Biochemist: The target is large ribosomal subunit protein uL29 from Sulfurisphaera tokodaii.

Target sequence: MKSKEILGYDIKEISNQTVEQLIEKKKELQGKLNDLQQELLKRKVEARMGTLKNTASIRNLRKDIARILTLLSIINKEIENKKKESKK

Starting minibinder: GLLDVIEKAVEKVLKAGVSSNVKAASWNVLVNIEDILEEEGEEEELELFDDEEMVDKIFKIISNAVKKGLKNGKSPKEIAKAIMKEIRKLQ

Co-folded model of the target and the binder:
Amino acid sequence: MKSKEILGYDIKEISNQTVEQLIEKKKELQGKLNDLQQELLKRKVEARMGTLKNTASIRNLRKDIARILTLLSIINKEIENKKKESKK
Amino acid sequence: GLLDVIEKAVEKVLKAGVSSNVKAASWNVLVNIEDILEEEGEEEELELFDDEEMVDKIFKIISNAVKKGLKNGKSPKEIAKAIMKEIRKLQ
């Protein structure tokens, strides 16, 4: 299969990065995750109050949150793998 | 039906290697259920996901079932059955 991209990140590039680079990407993605989670809460409140015009926006936020969580899981796994390699 | 969709979603997520993070797995199961229902044209079942309070309840059901299923070595089919059983209680 061809390389998979998630939010502009090529999964294959993650394996070529150093632990320091991966930690920086992790922090960036955690910040994006926090922002999306706050926006999701805002949209849920708007939907509950009947003021949300685009209900598909919540579903799109859930998709983006899932993509970030997947990418974080991959990054965390690669950080762990690289730490094991350095201890040999 | 919905059970088959849930099973497909759970299987896809677990095969993708996200299983070590219950939160990530559960979010991806939820999103895949919605995507599959939409692709298959299952509008009645997709309507469950129009109510954000219902979605919150469904996510908690998915999270609990994925957590327990992974801890106990359950198959995607067994996890999907547990999820469907709890969703039926909401209806």

All structures and binding effects discussed here are computed, not measured.

The first mutant has A24W, W27Q, N28H and F49Y. On the target, the binder's Ala24 touches Leu69, its Trp27 lies against Leu40, Arg62, Ile65, Ala66 and Leu69, its Asn28 hydrogen-bonds to Thr70, and its Phe49 grazes Arg62. Does association weaken or strengthen?

Structural biologist: It is predicted to weaken greatly, with no reliable pose. Losing tryptophan's broad nonpolar face may contribute, but the changes cannot be separated.

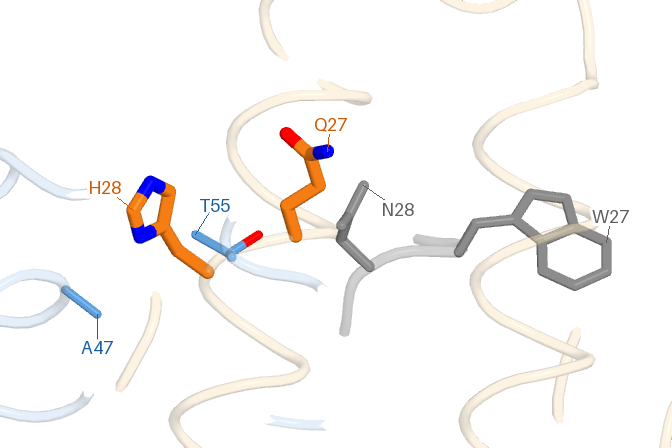
W27Q and N28H near target Ala47 and Thr55, with the old binder overlaid on the new pose, old side chains gray, new ones orange and target residues blue. Here and below, any dashes link polar atoms that lie close in one sampled model; the text goes by what most predictions agree on, which may be fewer bonds.

Biochemist: Next come V18N, K23Y, A24L and W27Q. Binder Val18 brushes target Ser73, and binder Lys23 skims target Gln37 and Leu69. Is binding preserved, improved or reduced?

Structural biologist: Reduced, by prediction, and the placement is uncertain. Both mutants share W27Q, which casts suspicion on it without isolating it.

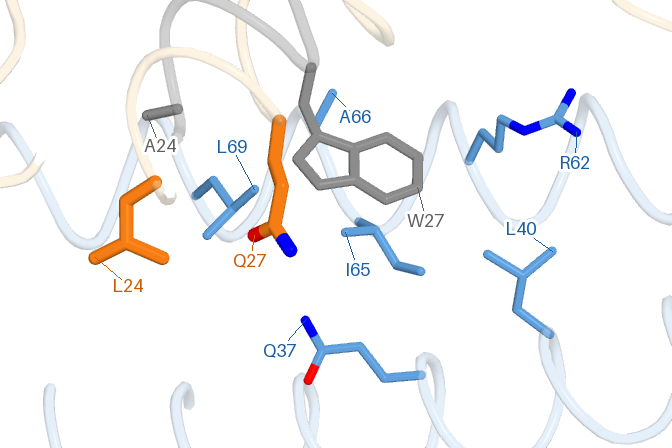
W27Q and A24L beside target Leu40, Arg62, Ile65 and Leu69.

Biochemist: K23E reverses that lysine's charge, and D50S alters a loop residue without lasting target contact. Would this pair improve our hit?

Structural biologist: Yes, a predicted improvement, and it becomes the running best. Binder Glu23 rests against target Leu69, while binder Ser50 stays unengaged. Removing a positive charge may suit this basic surface, though either change could be responsible.

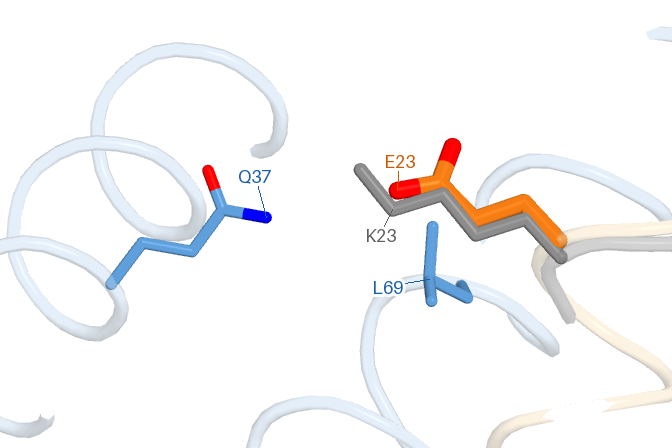
K23E beside target Gln37 and Leu69.

Biochemist: Does E23I, replacing that glutamate against target Leu69, weaken or strengthen association?

Structural biologist: It strengthens predicted association greatly and is carried forward. Isoleucine touches the same leucine, probably a better match because no charge has to shed water. Binder Glu7 gains salt bridges to target Lys44 and Arg62, and binder Ser20 hydrogen-bonds to target Asn76, although binder Asp35 and Glu52 lose contacts.

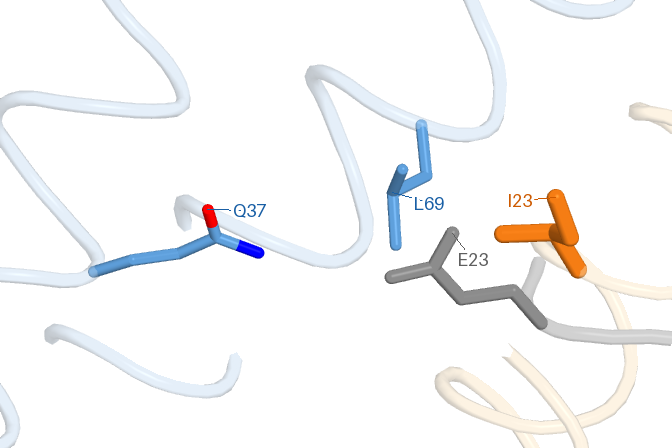
E23I beside target Gln37 and Leu69.

Biochemist: V66I enlarges a residue in binder helix 4 that has no stable target contact. Is binding preserved, improved or reduced?

Structural biologist: Sharply reduced in the model. The isoleucine makes no stable contact either. Binder Trp27 loses target Leu40 and a hydrogen bond to the target's Arg62 backbone, while binder Leu3, Leu30 and Asp35 gain contacts. Perhaps the extra bulk shifts the binder's helices.

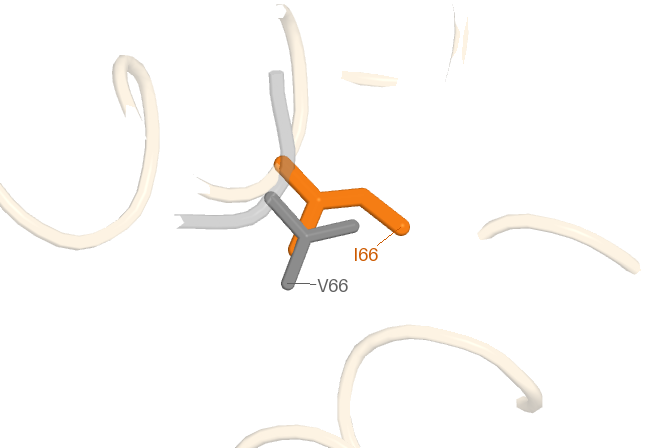
V66I, with no target residue near enough to draw.

Biochemist: Consider S20N, N21H, I23F and V31K. The old residues respectively hydrogen-bond to target Asn76, graze Ser73, touch Leu69, and lean on Arg62 and Lys63. Would this mutant beat the running best?

Structural biologist: No, a large predicted setback, with no dependable pose. Lysine beside positive target residues could be repelled, and phenylalanine might crowd the interface, but neither is tested alone.

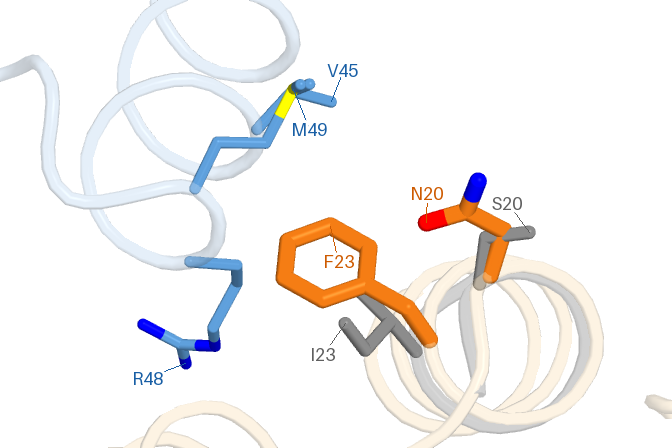
I23F and S20N near target Val45, Arg48 and Met49, with the old binder overlaid on the new pose.

Biochemist: Binder Glu34 lies against target Arg59 and Arg62, forming a salt bridge with the latter. Does E34Q weaken or strengthen association?

Structural biologist: Neither, as computed, so glutamate stays. Glutamine still touches target Arg59 and hydrogen-bonds to Arg62, which binder Leu3 now also reaches. A neutral polar partner appears sufficient here.

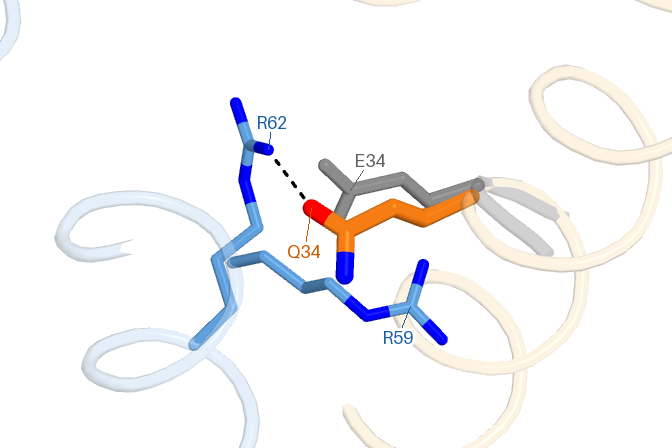
E34Q beside target Arg59 and Arg62.

Biochemist: Now E11K, L14F, N21R and S63F. Of the old binder residues, only Asn21 even brushes the target, at Ser73. Is binding preserved, improved or reduced?

Structural biologist: Slightly improved in the prediction, so all four are kept. Binder Lys11 grazes target Gln37, the phenylalanine at 14 skims target Gln37 and Leu69, and binder Arg21 brushes target Ser73. Binder Phe63 stays unengaged. Binder Asp4 gains a salt bridge to target Lys44, and binder Leu3 and Leu30 meet target Arg62, so the benefit may be indirect.

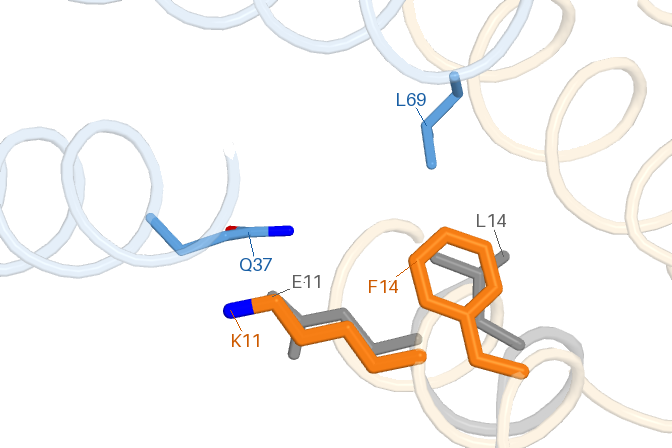
L14F and E11K beside target Gln37 and Leu69.

Biochemist: Take E7L, K11E, S20N and D56E. Binder Glu7 pairs with target Lys44 and Arg62, binder Ser20 meets target Ser73 and Asn76, and binder Asp56 now lacks a steady partner. Would swapping improve our hit?

Structural biologist: No, a major computed setback, without a trustworthy pose. Leucine cannot form glutamate's salt bridges, one plausible cause among several.

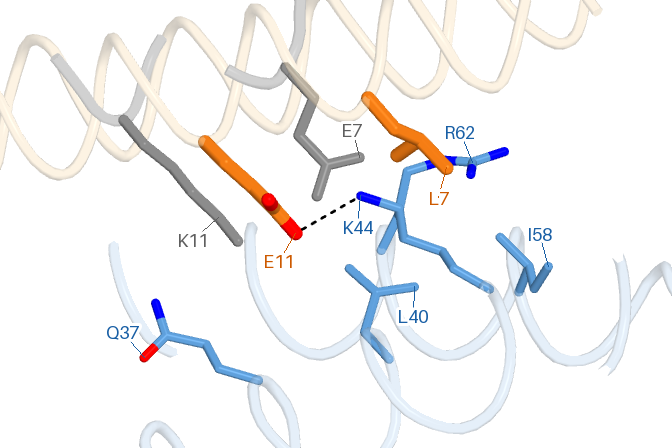
E7L and K11E beside target Gln37, Lys44 and Arg62.

Biochemist: E7W, I23V, A24T and N28W replace that same glutamate, both small-to-medium nonpolar residues on target Leu69, and the partner of target Thr70. Is association weaker or stronger?

Structural biologist: Much weaker, the model predicts, and the contacts cannot be read reliably. Bulky rings replacing polar partners may cost both fit and bonding.

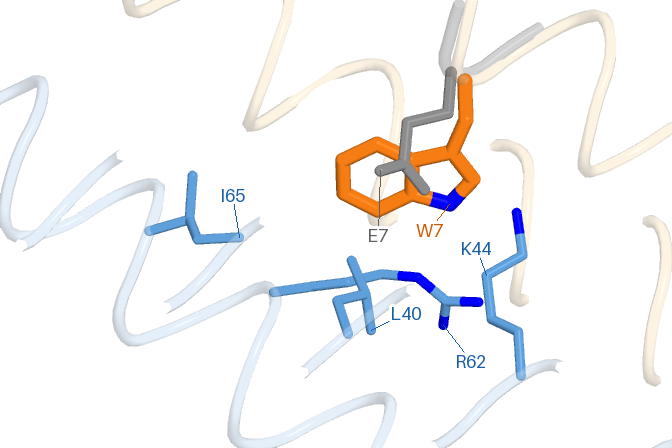
E7W near target Leu40, Lys44, Arg62 and Ile65, with the old binder overlaid on the new pose.

Biochemist: F14L and W27M replace the binder's lightly touching phenylalanine and its central tryptophan. Is binding preserved, improved or reduced?

Structural biologist: Predicted binding is reduced. Methionine keeps target Arg62, Ile65, Ala66 and Leu69, but loses Leu40 and the backbone hydrogen bond, suggesting that the ring's breadth and NH matter. Binder Leu14 disengages too, and target Lys44 loses binder Asp4 while the like-charged binder Lys11 comes close.

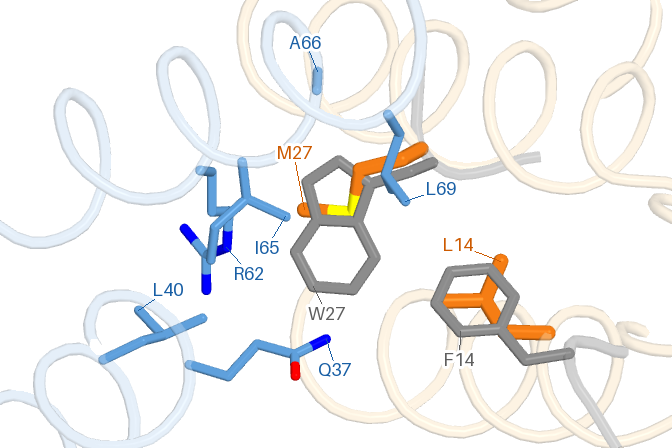
W27M and F14L beside target Gln37, Leu40, Arg62 and Leu69.

Biochemist: What about V18I, S20D, I23K and S50E? Binder Val18 and Ser50 have no firm contacts, while the other two cover target Ser73, Asn76 and Leu69. Would this improve on the running best?

Structural biologist: No, an expected setback. Aspartate keeps the serine's contacts and the loop positions remain unengaged, but lysine only skims target Leu69. Binder Leu3, Asp4 and Glu34 also lose contacts. Poorer nonpolar packing probably contributes.

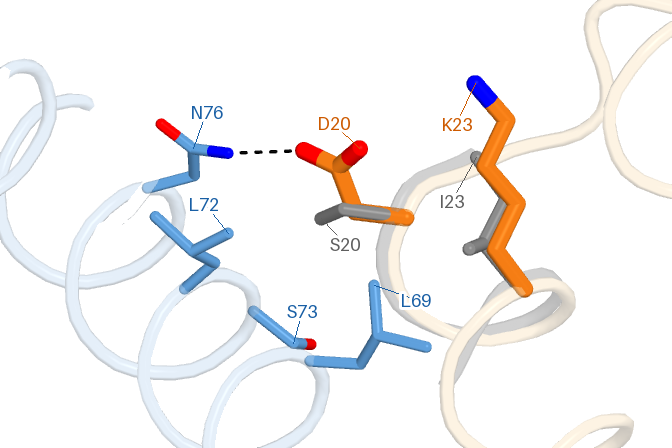
S20D and I23K beside target Leu69, Ser73 and Asn76.

Biochemist: E7D shortens the acid bridging target Lys44 and Arg62, and L30W enlarges a leucine against that arginine. Do they weaken or strengthen association?

Structural biologist: They weaken it greatly in the model, leaving no credible pose. Aspartate may fall short of its partners, or tryptophan may not fit.

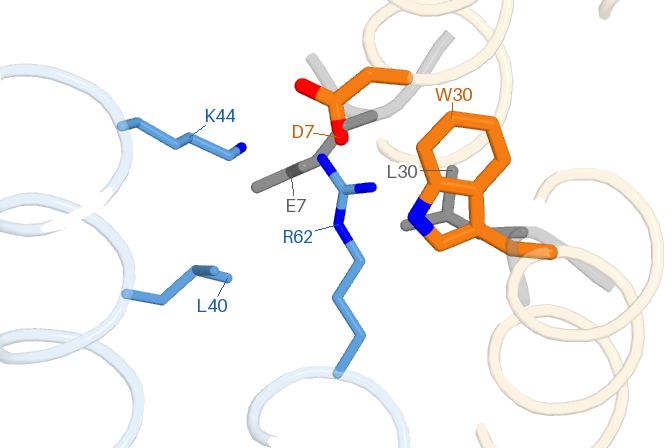
E7D and L30W beside target Leu40, Lys44 and Arg62.

Biochemist: D4E, K11Y, W27I and L30Y alter the binder's contacts with target Lys44, Gln37, the nonpolar patch and Arg62, respectively. Is binding preserved, improved or reduced?

Structural biologist: Heavily reduced, by prediction, with the placement unresolved. Isoleucine lacks tryptophan's reach and hydrogen-bond donor, though the other changes may share the blame.

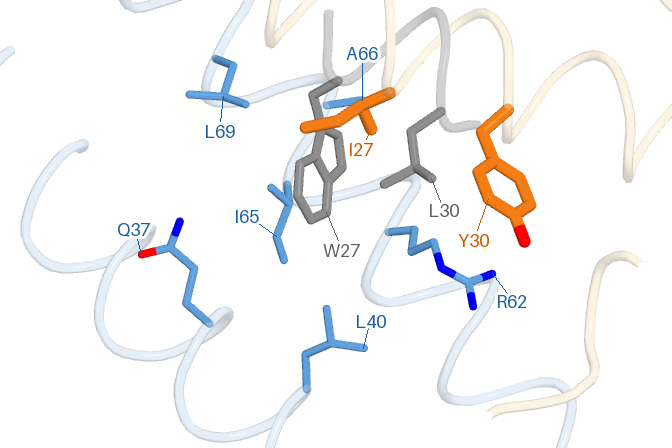
W27I and L30Y beside target Leu40, Arg62, Ile65 and Leu69.

Biochemist: Then F14Y, S20D, L46E and K74I. The phenylalanine grazes target Gln37 and Leu69, the serine meets target Ser73 and Asn76, and binder Leu46 and Lys74 lack stable contacts. Would this improve our hit?

Structural biologist: No, a predicted setback. Tyrosine settles against target Leu33, aspartate retains the hydrogen bond, and the other two stay unengaged. Binder Leu3 and Leu30 leave target Arg62, but the contacts do not clearly explain the result.

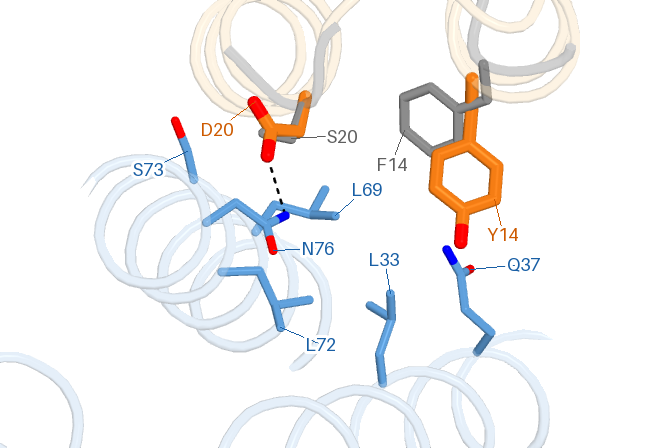
S20D and F14Y beside target Leu33, Gln37, Ser73 and Asn76.

Biochemist: Which design is best overall?

Structural biologist: The one carrying E11K, L14F, N21R, K23I, D50S and S63F. It is predicted to bind far better than the start, with a confidently modelled interface.

Its sequence: GLLDVIEKAVKKVFKAGVSSRVIAASWNVLVNIEDILEEEGEEEELELFSDEEMVDKIFKIIFNAVKKGLKNGKSPKEIAKAIMKEIRKLQ

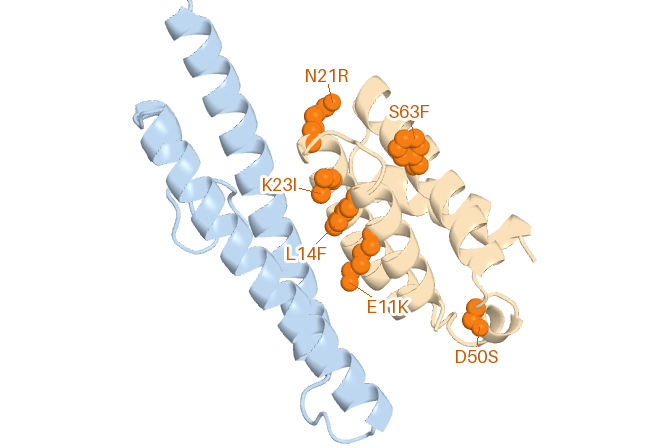
The final complex, with the target pale blue, the binder pale orange and side chains differing from the start as orange spheres.

Biochemist: What does this target want from a binder?

Structural biologist: The predictions favor a nonpolar core on binder helix 2, with Trp27 spanning the target's patch from Leu40 to Leu69, and binder Ile23 and Ala24 on the latter leucine. Isoleucine at 23 has the clearest support from a single change.

Around that core, they favor acids facing basic residues: binder Asp4 and Glu7 toward target Lys44, binder Glu7 and Glu34 toward target Arg62, and binder Asp35 and Glu38 toward target Arg59. Glutamine also serves at 34. Binder Ser20 and Asn28 supply hydrogen bonds to target Asn76 and Thr70.

They disfavor replacing binder Trp27 or Glu7, or putting rings at 28 or 30, although that evidence comes from combined changes. They also disfavor isoleucine for binder Val66, a small change costly even without direct target contact.